Engineer: A phenylalanine sits on the helical surface of our target, a Bacteroidota ferritin, and we have a helical minibinder to pair with that surface.

The target sequence is: MLKQKIQKILNDQVNKEYYSSNLYLSMASWAENKGLEGVANWLYAQVEEERMHMLKFLKFINERGGKAIVPAIKQPPMEFKDVYNLFDEVLKHEEYITASINEIVAECFKEKDFSTHNWVQFFVTEQIEEESSVRQIIDKLNLLGKEKNNLYLFDKDIMSLRTTGATTNQ

The starting binder is: MTLEEARKLTDDQLMEYISAVFDEHGAAYEAARKNLGGLEQKRALASIDFEANDQYQIVEQALGENKRARQ

Analyst: Every structure and binding outcome here is computed from models rather than measured.

Engineer: Is the binder worse after Phe22Asp, in its second helix, than at the start?

Analyst: Yes, it is predicted to bind worse, so the start remains the running best. An aromatic ring gives way to a small acid, but neither version docks reliably, so contacts cannot explain the drop.

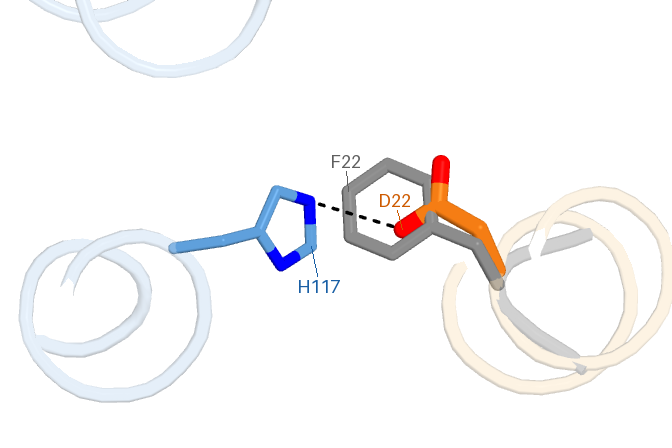
Phe22Asp near target His117, with the old binder overlaid on the new pose, the old side chain gray, the new one orange and the target blue. The close-ups each come from a single predicted structure, whose polar contacts are dashed; only those that persist from model to model count as bonds in the text.

Engineer: What is the expected outcome of Lys42Gln, Asp49Glu and Tyr56Arg, all in the third helix?

Analyst: Probably much improved binding, making this the running best. The binder now has a credible placement. Its Glu49 rests against target Val105 and hydrogen-bonds to His117 and Gln121. Its Arg56 lies against target Phe114 and Asn118, hydrogen-bonding to the latter, while its Gln42 has no consistent partner. This trial cannot apportion the credit.

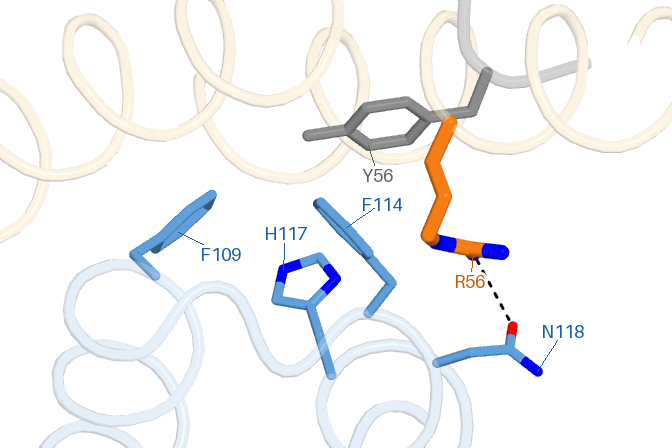
Tyr56Arg with target Phe109, Phe114, His117 and Asn118.

Engineer: What happens to binding with Gly26Trp, Asn53Arg and Arg56His?

Analyst: It likely goes down, so none is kept. Binder Trp26 reaches target Phe109 and Lys110, and binder Arg53 takes over the hydrogen bond to target Asn118 that position 56 gives up. However, binder positions 53 and 49 lose their bonds to target His117 and Gln121, respectively. The added bulk may disturb that polar network.

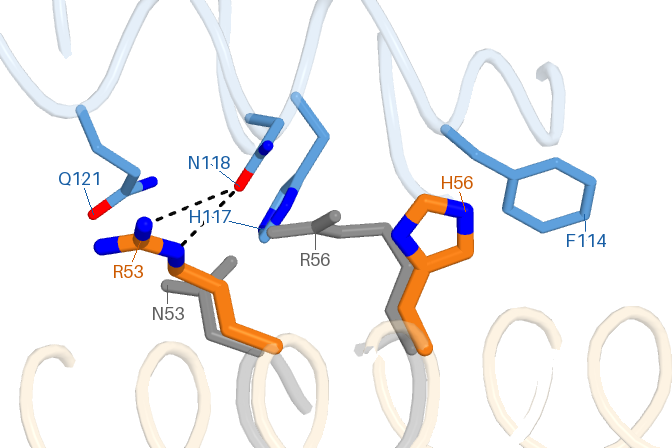
Asn53Arg and Arg56His with target Phe114, His117, Asn118 and Gln121.

Engineer: In short, what is the expected effect of Phe22Met with Leu45His?

Analyst: They are expected to diminish binding greatly, and both are dropped. Binder Met22 keeps the ring's contacts with target Phe109, Lys112 and Phe114 but loses His117. Binder His45 still meets target Asn102, though it is more polar than leucine. Either substitution could be responsible.

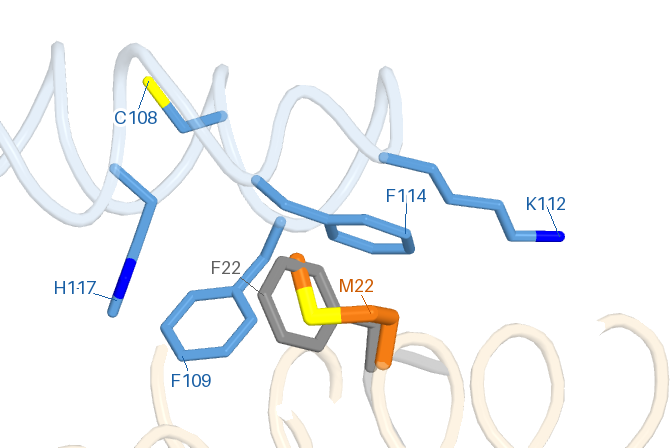
Phe22Met with target Cys108, Phe109, Lys112, Phe114 and His117.

Engineer: If Leu45Asn and Glu49Arg go in, is the complex more or less stable?

Analyst: Far less stable, by prediction, so the running best stands. Binder Asn45 only grazes target Asn102, which binder Arg33 also stops touching. Binder Arg49 still hydrogen-bonds to target Gln121 but no longer to His117. Looser packing may matter, as may replacing a hydrogen-bond acceptor with a bulky donor.

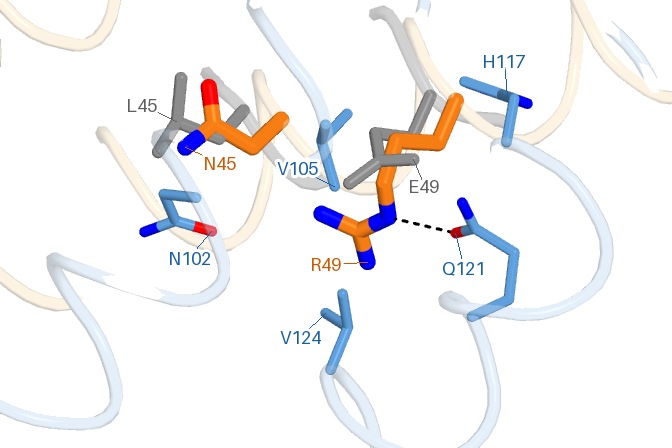
Glu49Arg and Leu45Asn with target Asn102, Val105, His117, Gln121 and Val124.

Engineer: I'm thinking about Arg56Tyr. Worth it?

Analyst: Probably, yes. A gain in binding is predicted, and this becomes the running best. The restored tyrosine gives up the hydrogen bond to target Asn118 but sits against Phe114, Ser115 and Asn118. Binder Ile48 also gains contact with target Phe109, and binder Glu49 settles against target His117 and Gln121. A tyrosine ring seems to suit this patch, so the earlier gain probably comes from binder position 42, 49 or both.

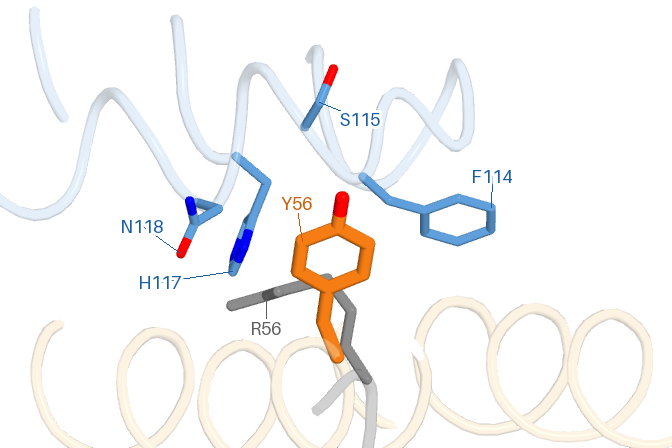
Arg56Tyr with target Phe114, Ser115, His117 and Asn118.

Engineer: Is the binder worse than the running best after Gly26Trp, Glu30Gln and Ala46Ser?

Analyst: Yes, it is predicted to bind far worse, and all are discarded. Beforehand these positions only skim the target: 26 at Phe109, 30 at Ala106 and Lys110, and 46 at Val124 and Ile128. Afterwards the binder has no dependable placement. Tryptophan at 26 appears in two losing trials, which suggests crowding, but neither isolates it.

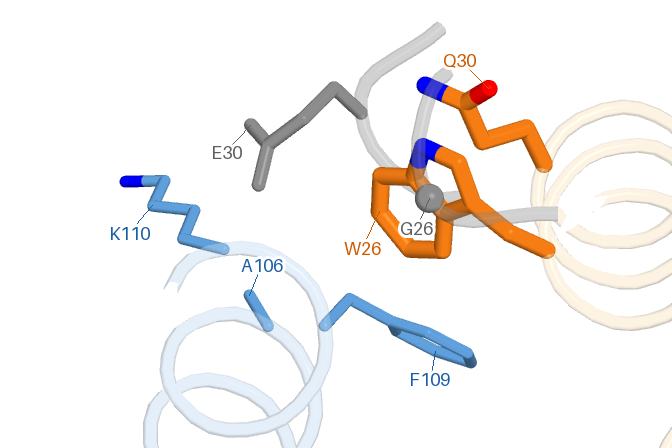
Gly26Trp and Glu30Gln with target Ala106, Phe109 and Lys110.

Engineer: What outcome is expected from Gln42Asn, Asn53Ala and Tyr56Trp?

Analyst: Probably unchanged binding, so the running best stays. The shorter binder Asn42 loses the hydrogen bond that Gln42 now makes to target Glu131, and binder Ala53 cannot keep those to target Asn118 and Gln121. Binder Trp56 still covers target Phe114 and Asn118. Either those bonds contribute little or the larger ring compensates.

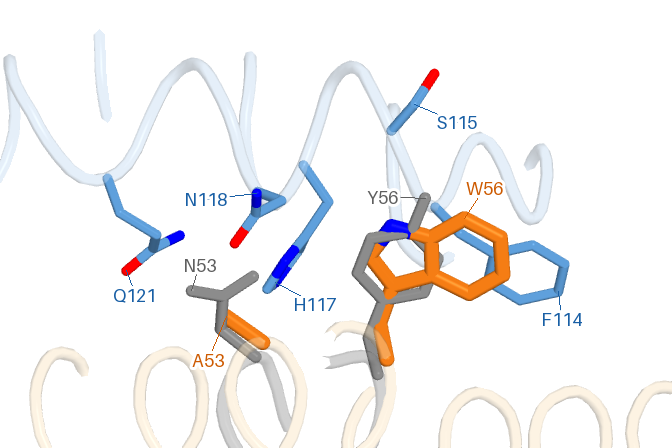
Asn53Ala and Tyr56Trp with target Phe114, Ser115, His117, Asn118 and Gln121.

Engineer: What happens to binding in the Tyr29Gln variant?

Analyst: It is predicted to fall sharply, so tyrosine stays. From the binder's second helix, Tyr29 lies across target Asn102, Val105, Ala106 and Phe109 and hydrogen-bonds to Asn102. With glutamine, the docking becomes uncertain. A flexible amide probably cannot replace a ring on this largely nonpolar patch.

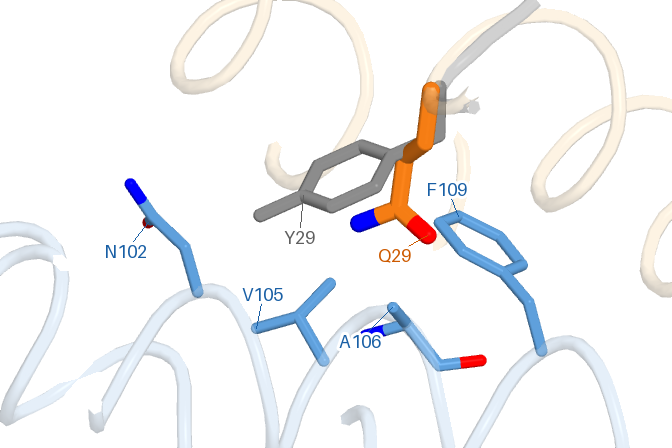
Tyr29Gln overlaid on the earlier design's pose, with target Asn102, Val105, Ala106 and Phe109.

Engineer: Briefly, what effect should Leu39Ile, Ile48Phe and Phe50Trp have?

Analyst: They are expected to diminish binding and are not carried forward. Binder Ile39 loses a faint contact with target Arg135. Binder Phe48 only brushes target Phe109, where isoleucine fits closely. Binder Trp50 loses target Val124 and scarcely reaches Gln121. The larger side chains make less contact, perhaps because their shapes fit poorly.

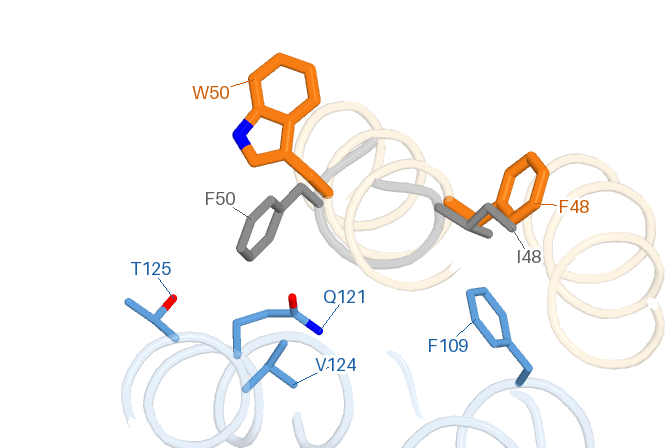
Phe50Trp and Ile48Phe with target Phe109, Gln121, Val124 and Thr125.

Engineer: With Met15Ala and Gln42Asp, is the complex more or less stable?

Analyst: About equally stable in the model, and the running best is unchanged. Binder Ala15 no longer reaches target Phe114, and binder Asp42 replaces a hydrogen bond to target Glu131 with a nearby like charge. Both look unfavorable, so the contacts do not explain the tolerance.

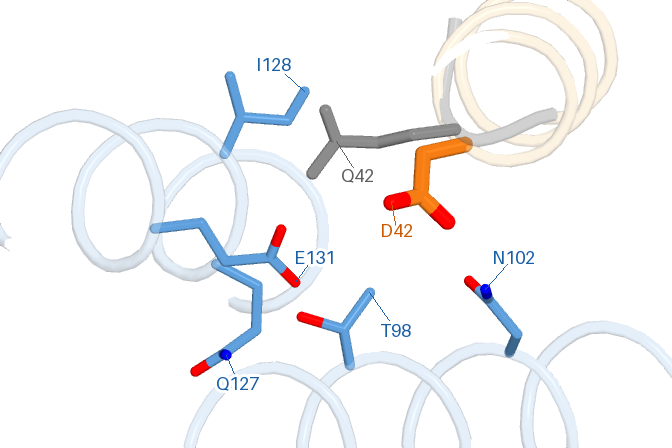
Gln42Asp with target Thr98, Asn102, Gln127, Ile128 and Glu131.

Engineer: How about Tyr29Asp? Worth it?

Analyst: Probably not; binding is predicted to fall steeply, and it is dropped. Without the ring over target Val105, Ala106 and Phe109, the binder again lacks a convincing placement. Aspartate covers less surface, and burying its charge there would probably be costly.

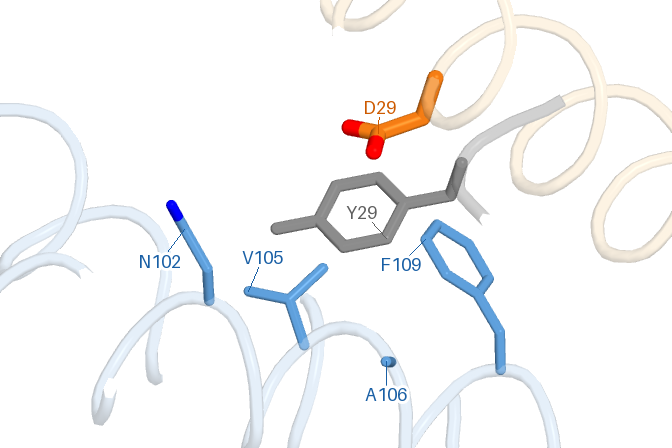
Tyr29Asp with target Asn102, Val105, Ala106 and Phe109.

Engineer: Is the binder worse than the running best after Phe22Leu, Gly26Val and Phe50Leu?

Analyst: Yes, its computed binding is far worse, so none is kept. In the running best, binder Phe22 nestles among target Phe109, Lys112, Phe114 and His117, and binder Phe50 meets target Gln121 and Val124. The variant cannot be placed reliably. Hydrophobicity alone seems insufficient, though the lost rings cannot be separated from the added bulk at 26.

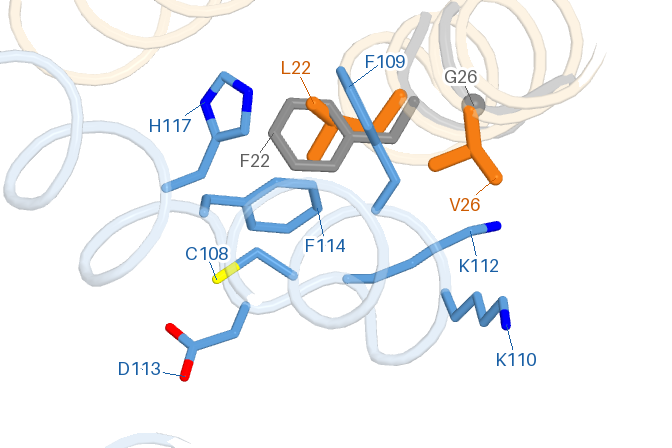
Phe22Leu and Gly26Val overlaid on the earlier design's pose, with target residues including Phe109, Lys112, Phe114 and His117.

Engineer: What is the expected outcome of Tyr29Phe with Glu49Ser?

Analyst: Probably improved binding, and this becomes the running best. Binder Phe29 loses the hydrogen bond to target Asn102 but covers the same patch, suggesting that the ring matters more than the hydroxyl. Binder Ser49 gives up glutamate's packing but hydrogen-bonds to target His117 as well as Gln121. Binder Phe50 trades target Gln121 for Ile128. Neither substitution can take sole credit.

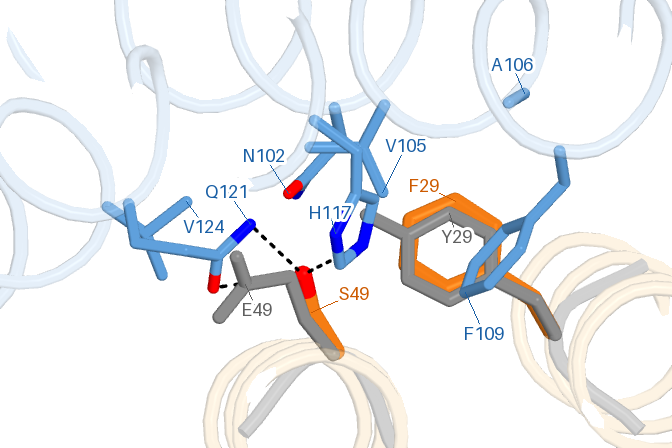
Tyr29Phe and Glu49Ser with target Asn102, Val105, Ala106, Phe109, His117, Gln121 and Val124.

Engineer: What happens to binding in the Leu45Val variant?

Analyst: It is predicted to stay put, so leucine remains. The shorter valine hardly reaches target Asn102, while binder Arg33 gains a salt bridge to target Glu103. The effects may offset each other.

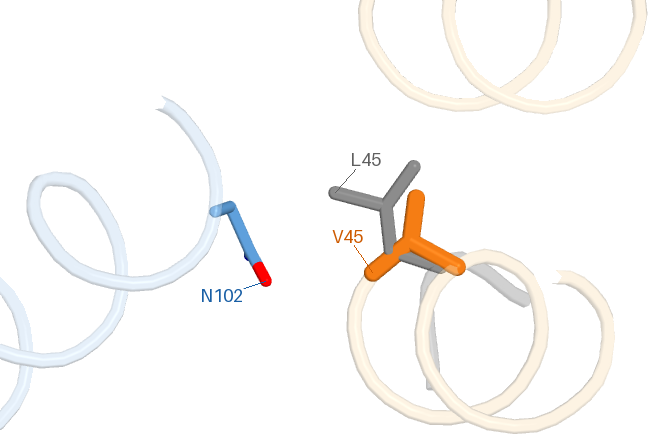
Leu45Val with target Asn102.

Engineer: Which design is best overall?

Analyst: The one carrying Tyr29Phe, Lys42Gln and Asp49Ser relative to the start, with far better predicted binding than that starting design.

Its sequence is: MTLEEARKLTDDQLMEYISAVFDEHGAAFEAARKNLGGLEQQRALASISFEANDQYQIVEQALGENKRARQ

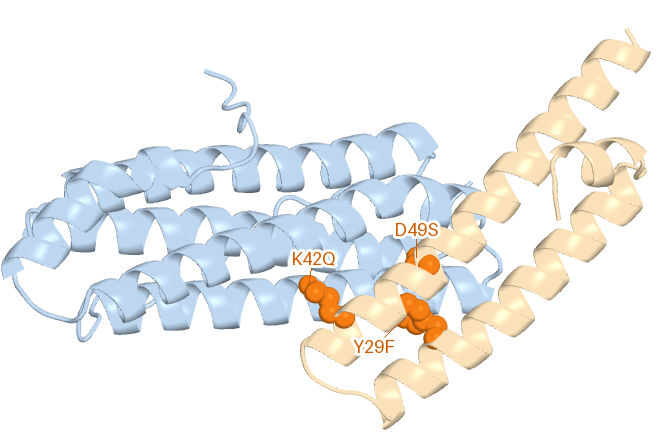
The final complex, with the target pale blue, the binder pale orange and side chains that differ from the start as orange spheres.

Engineer: What does this target want from a binder?

Analyst: The predictions favor aromatic rings around target Phe109 and Phe114. The clearest case is binder position 29, where phenylalanine or tyrosine covers target Val105, Ala106 and Phe109. They also favor phenylalanine at binder position 22 and tyrosine over arginine at 56, both against target Phe114. Binder Phe50, on target Val124 and Ile128, looks worth keeping, though that evidence comes from combined substitutions.

At binder position 49, they favor a side chain such as serine that can hydrogen-bond to target His117 and Gln121. Binder positions 15 and 42 appear more forgiving, and 45 accepts leucine or valine.

They disfavor glutamine or aspartate at binder position 29 and aspartate at 22. Less certainly, since these come in groups, they disfavor added bulk at 26, polar residues at 45, arginine at 49 and larger side chains at 48 and 50.